# Reshaping a minibinder for a Campylobacterales regulator

The target is a predicted transcriptional regulator from Campylobacterales, or possibly one domain of it.

Target sequence: MYKIENEAFVCPMEVTLHILNDKWKMFIVYALLDGPRRFKDICEKFPKITQKTISQKLKELEAAHMVNRVVYPQVPPKVEYSLSETGKRIEPMVKAMFDFGVFYAETYGCVE

Starting binder, 85 residues: MSLKEELKKIVKILRDAADEAHKKGLISEDEYDAYFDIKNRIFYNADDDKLDEYAIELKFIYIALNEKYPERLEPYKEFLEEFFQ

Structure prediction before any mutation:
């Protein structure tokens, strides 16, 4: 039995799915694998989703200890998002998901 | 008026100045990004436990905008500086 806050899970895979419970969280984590990014940079990578949604997902990833929002105290403040040490541990999984998606699409779909 | 509602009011006041300053090249992309990040946080994802931190971020954004585009903020200067005091 695995417990996160008020949720209980039998399979540890359910913990991971709970933390990354939608595709946009996964995409944001993938974008941060190469290092810190500003909010604008993240938004530019995902033009199909709104700034509201990206901001919401970033806040949820922060609360899940996956992402750090770092504010540098200057005028104006510099704000960067980066994977936490915990968040960095997801890199093999996210890359494998990406690779399988490519394989599946090339085999059964269409790459355009 | 709650602190959250006051912060939303301040973001609305800063919005036109930030957008205009950005269009005119008076502030950098990094400066505009800092405003853009915090406005989305305040309007859509405000955490009641972090409102004081957000106020500090807005204060620094106001200082930067008032340095680069003071005439646009002049009608609001007394209110904003009293709030950020």
């Amino acid at each position: 039995m695995y417990k996160i806050e008020n949720e209980a899970f039998v399979c540890p895979m359910e913990v991971t799915l709970h933390i990354l419970n939608d595709k946009w969280k996964m995409f944001i984590v993938y974008a941060l694998l190469d290092g810190p990014r500003r909010f604008k940079d993240i938004c530019e990578k995902f033009p199909k989703i709104t700034q509201k949604t990206i901001s919401q997902k970033l806040k949820e990833l922060e609360a899940a200890h996956m992402v750090n929002r770092v504010v540098y105290p200057q005028v104006p403040p510099k704000v960067e998002y980066s994977l936490s040490e915990t968040g960095k541990r997801i890199e093999p999984m996210v890359k494998a998901m990406f690779d399988f998606g490519v394989f599946y699409a090339e085999t059964y779909g269409c790459v355009e | 008026m709650s602190l959250k509602e006051e912060l939303k009011k301040i973001v609305k006041i800063l919005r036109d100045a930030a957008d205009e300053a950005h269009k005119k090249g008076l502030i950098s992309e990094d400066e505009y990004d800092a405003y853009f990040d915090i406005k989305n946080r305040i309007f859509y994802n405000a955490d009641d436990d972090k409102l004081d931190e957000y106020a500090i971020e807005l204060k620094f954004i106001y200082i930067a905008l008032n340095e680069k585009y003071p005439e646009r903020l002049e009608p609001y200067k007394e209110f904003l500086e009293e709030f950020f005091q």

The target's site spans helices (F39, K40, Q51, K52, S55, Q56, K59, E62), strands (R69, V71, K78, V79, Y81) and loops (R38, P73 to P77).

Every structure and binding effect described here is computed, not measured. Each trial alters the best design so far, called the template.

## Trial 1

Q: Binder F60, on helix 3, rests against target P73 and P77. Does predicted binding survive F60Y intact?

A: Yes, essentially intact, and the template stays. Tyrosine also reaches target V75, but that contact apparently adds little.

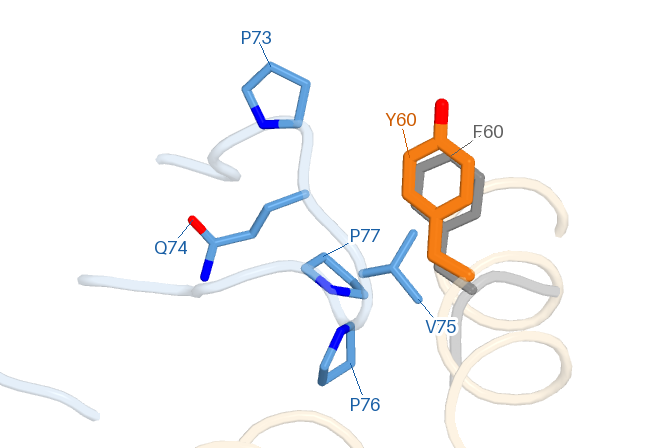
F60Y beside target P73 to P77, with the old side chain gray, the new one orange and target residues blue. In every panel, a dashed line is a polar contact in that particular model; the description keeps to bonds found in a majority of the models.

## Trial 2

Q: Binder D30, on helix 2, forms a salt bridge with target R38. How does D30N alter modelled recognition?

A: It is about the same, so the template stays. Asparagine hydrogen-bonds to target R38, which may compensate for the lost charge pair.

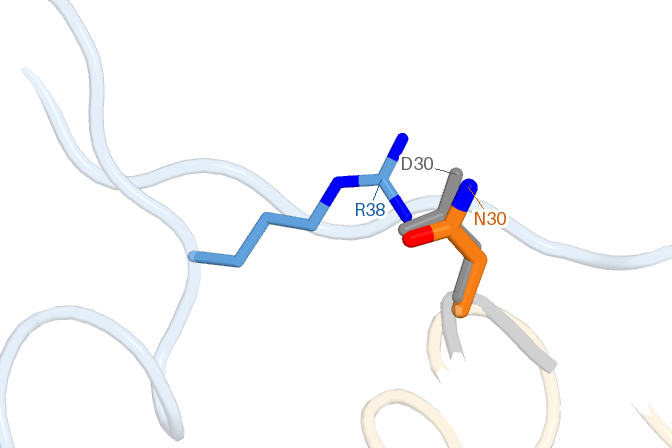
D30N beside target R38.

## Trial 3

Q: Binder R41, on helix 2, touches target K59, pairs with E62, hydrogen-bonds to Y81 and lies near R69. Binder F60 meets target P73 and P77. Can R41I+F60Y out-bind the template in the prediction?

A: Yes, and both changes are kept. Isoleucine lies against target R69, while tyrosine adds Q74 and V75. Since F60Y alone ties, the gain probably comes from replacing repulsion between arginines with nonpolar contact.

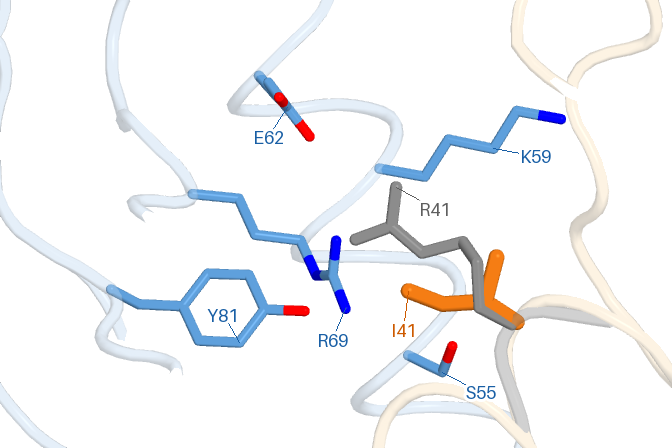
R41I among target K59, E62, R69 and Y81.

## Trial 4

Q: Binder Y60 covers target P73, Q74, V75 and P77. Is predicted binding preserved, improved or reduced following Y60A?

A: Preserved, and the template keeps tyrosine. Alanine reaches only target P77, suggesting that the ring is dispensable.

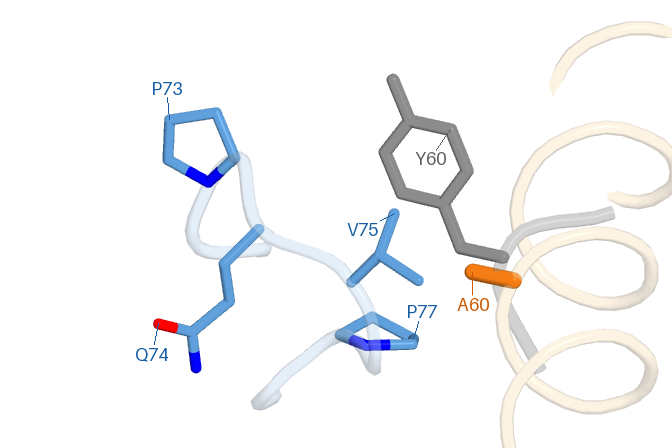
Y60A beside target P73, Q74, V75 and P77.

## Trial 5

Q: On helix 2, binder D30 pairs with target R38, while binder N40 touches target F39 and hydrogen-bonds to Q51. Would you expect D30E+N40S to loosen the hold?

A: Yes, the modelled hold loosens greatly. Glutamate only grazes target R38, and serine loses Q51, though its backbone bonds to S55. Either loss could be responsible.

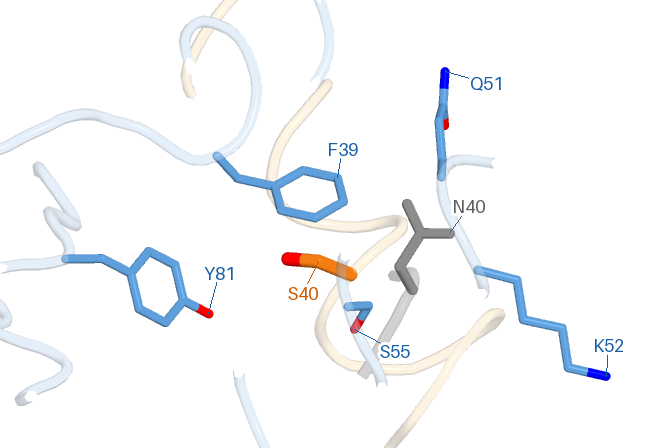
N40S among target F39, Q51 and S55.

## Trial 6

Q: Binder A34, on helix 2, sits against target P77. Does A34L retain, exceed or fall short of the template's computed binding?

A: It falls far short. Leucine adds target V79, but binder N45 loses packing against target S55 and Q56. The extra bulk may shift the helix.

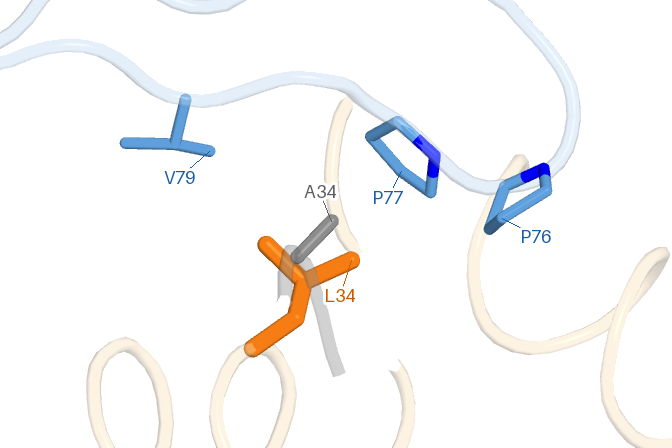
A34L beside target P76, P77 and V79.

## Trial 7

Q: Binder F36, on helix 2, contacts target F39 and Q51. Does predicted binding survive F36L?

A: Yes, and it improves, so F36L joins the template. Leucine keeps target F39 and gives up Q51. A smaller hydrophobic side chain may fit this partly polar patch more easily.

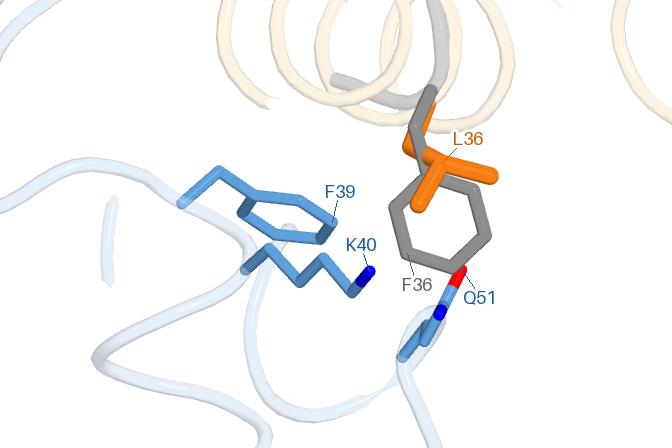
F36L beside target F39, K40 and Q51.

## Trial 8

Q: Binder E31, on helix 2, leans on target P76. How does E31A alter recognition?

A: Predicted recognition improves, and E31A is carried forward. Alanine just brushes target P76 and P77, while binder D30 gains target K78. Removing a charge beside nonpolar prolines may lower the cost of shedding water.

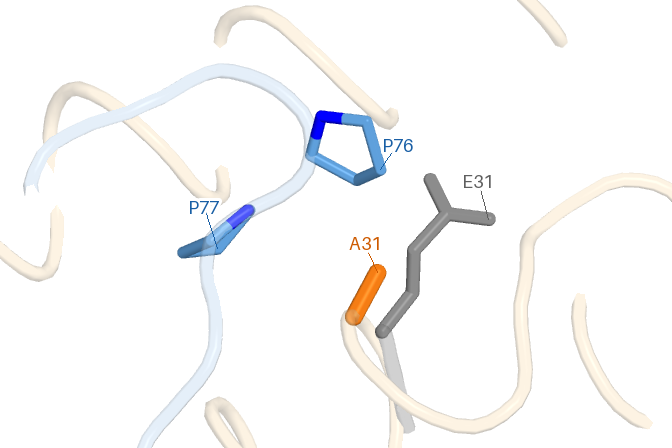
E31A beside target P76 and P77.

## Trial 9

Q: Binder A34 meets target P77, and binder loop residue A46 skims target K59. Can A34L+A46G out-bind the template?

A: No, it is predicted to fall short. Leucine again adds target V79, and glycine makes no lasting contact. Trial 6 makes leucine the likelier cause, leaving glycine's effect uncertain.

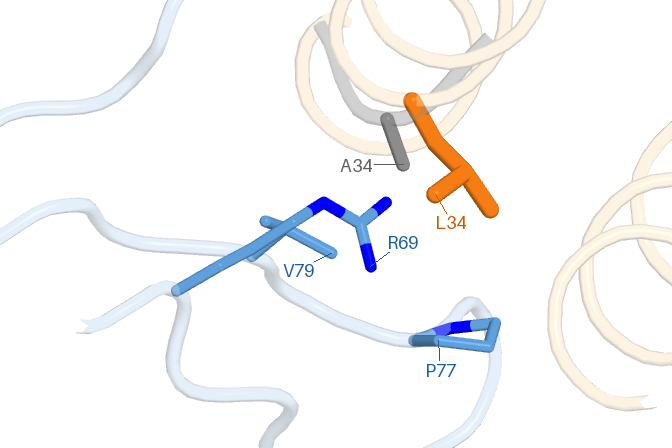
A34L beside target R69, P77 and V79.

## Trial 10

Q: Binder I38, on helix 2, scarcely reaches target R69. Is modelled binding preserved, improved or reduced following I38D?

A: Sharply reduced, despite a new salt bridge to target R69. The contacts do not explain this, though a charge may be costly in a sheltered position.

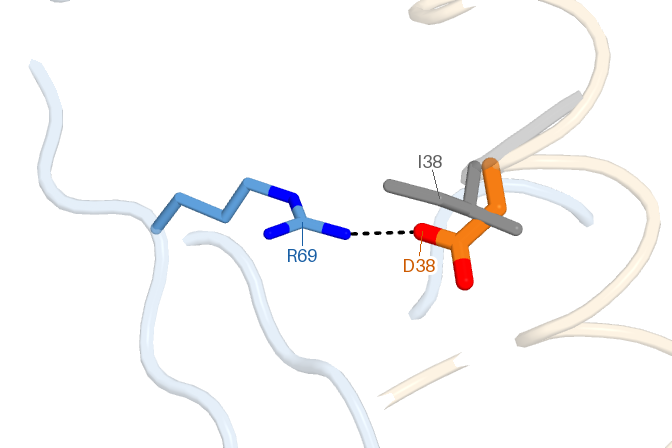
I38D beside target R69.

## Trial 11

Q: Binder D30 pairs with target R38 and touches K78. Binder N40 meets target F39 and S55 and hydrogen-bonds to Q51 and the K52 backbone. Would you expect D30K+N40W to loosen the hold?

A: Yes, the predicted hold loosens severely, leaving no reliable placement. Lysine may repel the basic residues, and tryptophan may crowd a polar site, but their effects cannot be separated.

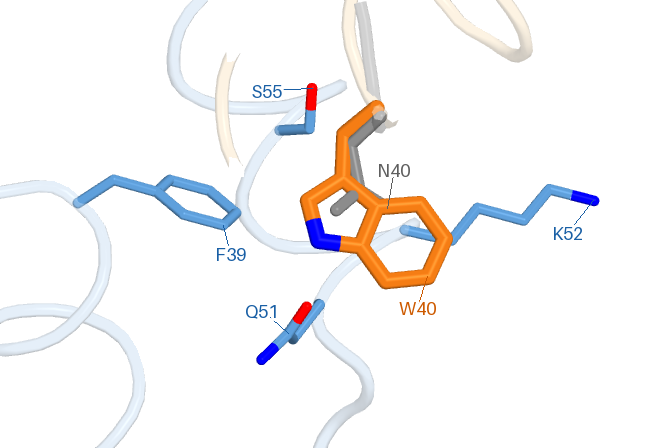
N40W overlaid on the template's pose, with target F39, Q51, K52 and S55.

## Trial 12

Q: Binder loop residue K50 forms a salt bridge with target E62. Does K50Y retain, exceed or fall short of the template's predicted binding?

A: It falls far short, and the binder's position becomes uncertain. Neutral tyrosine cannot replace a charge pair that may secure this edge.

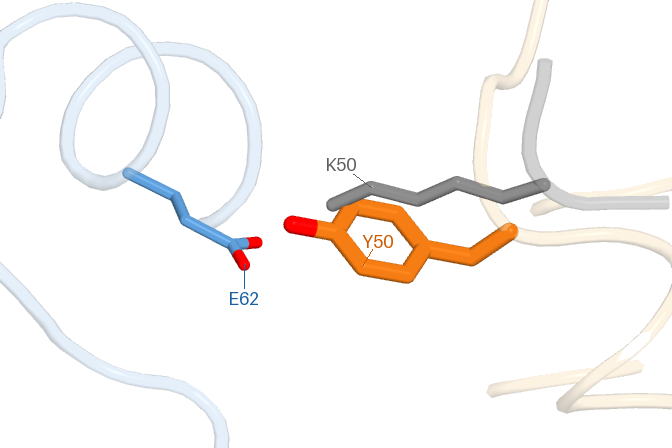
K50Y overlaid on the template's pose, with target E62.

## Trial 13

Q: Binder Y60 lies across target P73, Q74, V75 and P77. Does computed binding survive Y60F intact?

A: Yes, roughly intact, and the template stays. Phenylalanine touches the same residues, so the hydroxyl seems unnecessary, supporting R41I as the useful change in trial 3.

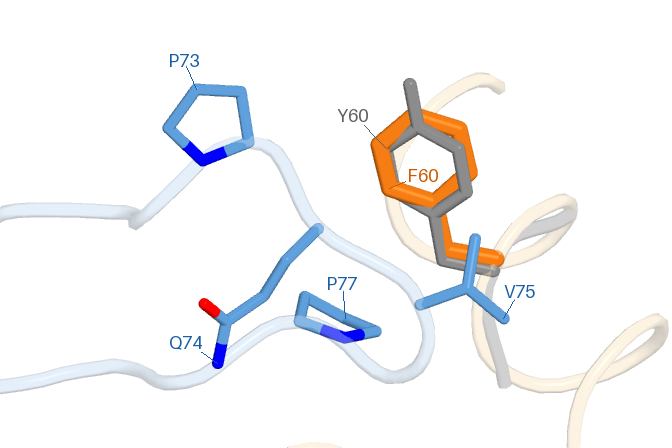
Y60F beside target P73, Q74, V75 and P77.

## Trial 14

Q: Binder I41 rests on target R69. How does I41Y alter recognition?

A: Modelled recognition worsens greatly. Tyrosine adds target K59 and a hydrogen bond to E62, but binder N40 loses target F39, and binder N45 loses its backbone bond to target K59. The ring may displace its neighbours.

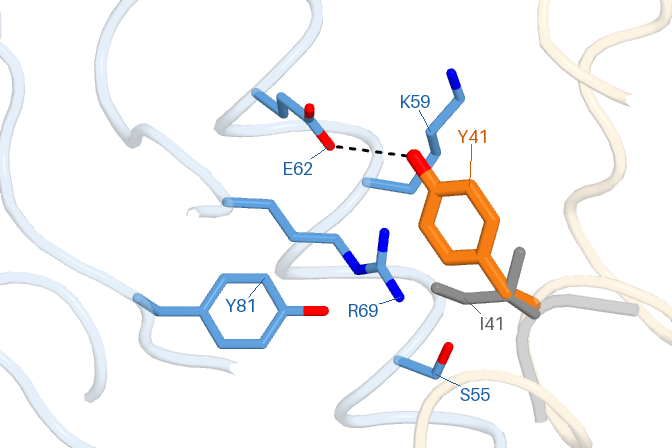
I41Y among target K59, E62 and R69.

## Trial 15

Q: At that same contact with target R69, can I41F out-bind the template?

A: No, predicted binding falls far short. Phenylalanine touches target K59 and R69, and binder N40 again loses target F39. Both rings fare poorly, which points to bulk or shape.

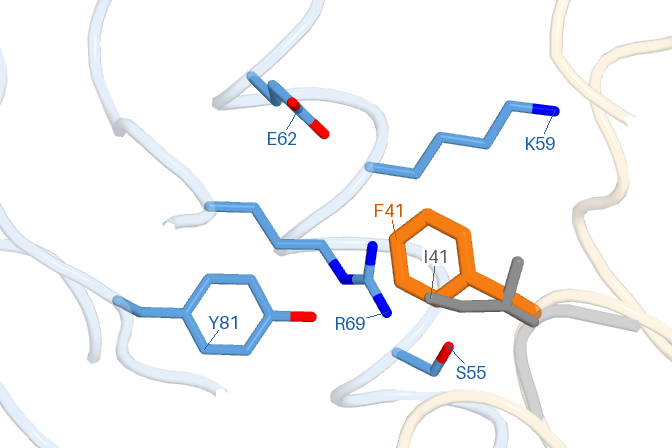
I41F among target K59, E62 and R69.

## Trial 16

Q: Binder E29, on helix 2, pairs with target K40, and binder Y60 covers the target's proline-rich loop. Is predicted binding preserved, improved or reduced following E29V+Y60E?

A: Heavily reduced, with no dependable arrangement of the complex. The lost salt bridge, a new charge against a largely nonpolar loop, or both could explain it.

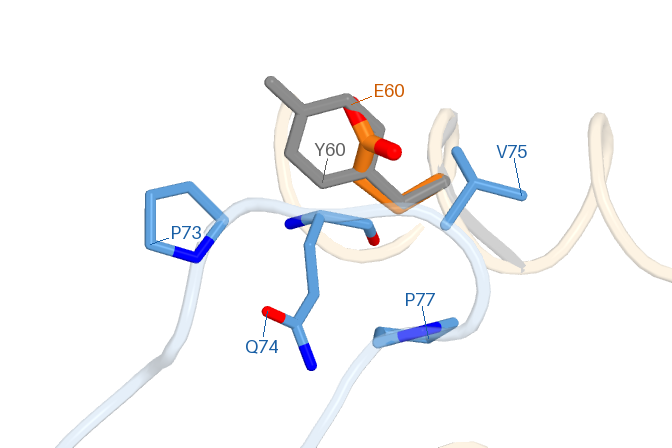
Y60E overlaid on the template's pose, with target P73, Q74, V75 and P77.

## Trial 17

Q: Binder Y44, on helix 2, lies along target K52. Would you expect Y44K to loosen the hold?

A: Yes, the computed hold is far looser, and the binder cannot be placed with confidence. The two lysines probably repel where the ring offered a packing surface.

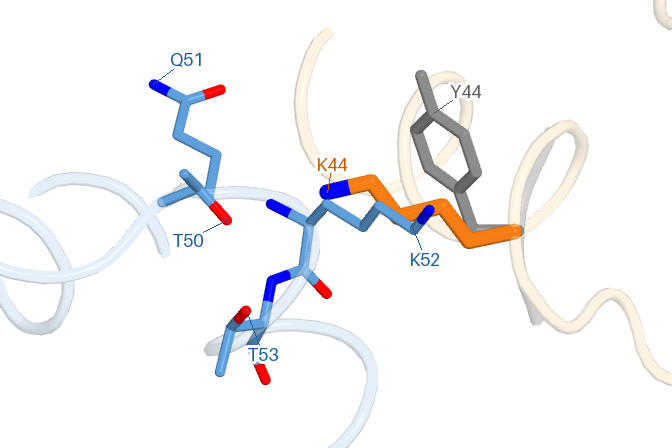
Y44K overlaid on the template's pose, with target T50 to T53.

## Trial 18

Q: Binder D33, on helix 2, nestles against target R38, F39 and K40, hydrogen-bonding to the backbone of the last two. Does D33T retain, exceed or fall short of the template's modelled binding?

A: It falls far short. Threonine only touches target K40, and the backbone bonds disappear. Aspartate's carboxylate probably suits these backbone NH groups better than a hydroxyl does.

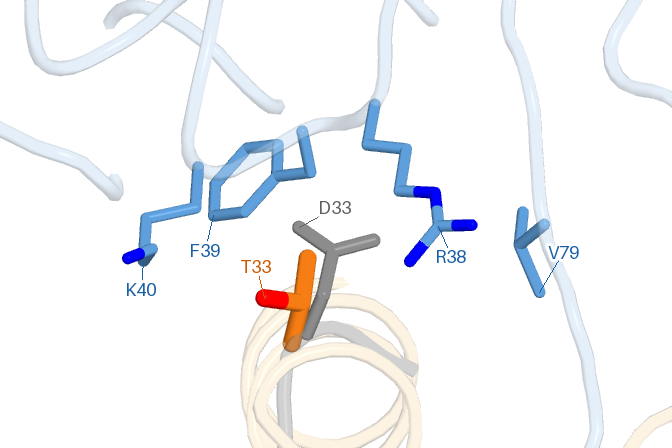
D33T beside target R38, F39 and K40.

## Trial 19

Q: Binder D33 hydrogen-bonds to the target backbone at F39 and K40, and binder N40 to target Q51 and the K52 backbone. Does predicted binding survive D33T+N40Q intact?

A: No, it weakens drastically, and no trustworthy pose emerges. D33T is damaging alone, so the longer glutamine's share is unknown.

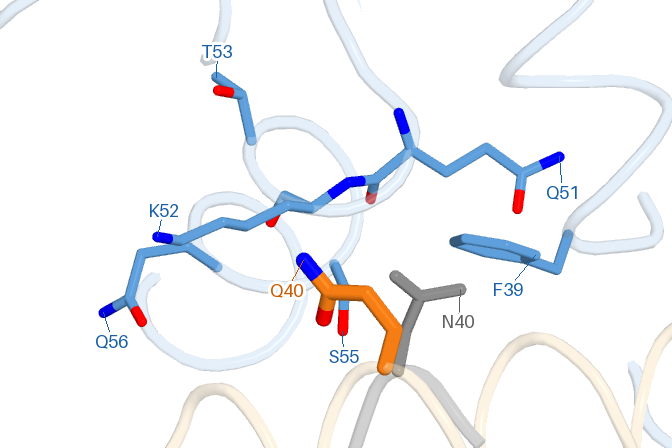
N40Q overlaid on the template's pose, with target F39, Q51, K52 and S55.

## The resulting design

The best design carries E31A+F36L+R41I+F60Y. It is predicted to bind far better than the start, with a confidently modelled interface.

Final sequence: MSLKEELKKIVKILRDAADEAHKKGLISEDAYDAYLDIKNIIFYNADDDKLDEYAIELKYIYIALNEKYPERLEPYKEFLEEFFQ

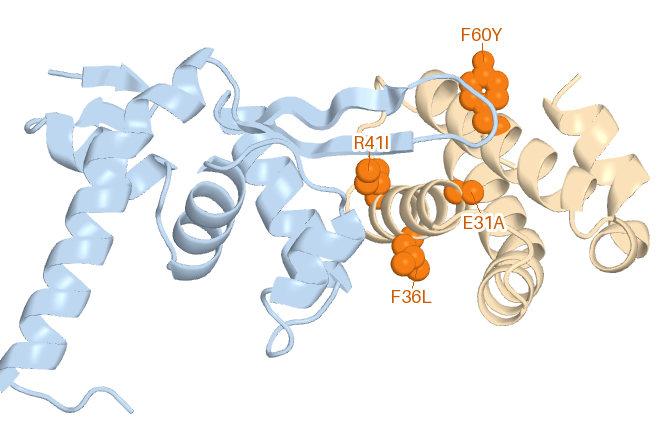
The final complex, with the target pale blue, the binder pale orange and changed side chains as orange spheres.

## What this target wants

The predictions favor an interface carried by binder helix 2. Its polar anchors appear to be D33, bonding to the target backbone, and N40, reaching target Q51, although N40 is never changed alone. Binder E29, D37 and E57 supply acids for target K40 and R69, also untested singly. Binder Y44 against target K52 and binder K50 against target E62 both look worth keeping.

Elsewhere on the binder, they favor modest nonpolar side chains: alanine at 31 and 34, leucine at 36, and isoleucine at 38 and 41. Position 30 accepts aspartate or asparagine, and 60 accepts tyrosine, phenylalanine or alanine.

They disfavor threonine at 33, leucine at 34, aspartate at 38, aromatic rings at 41, and positive charges facing target R69 or K52. An added contact helps little if the side chain fits its surroundings poorly.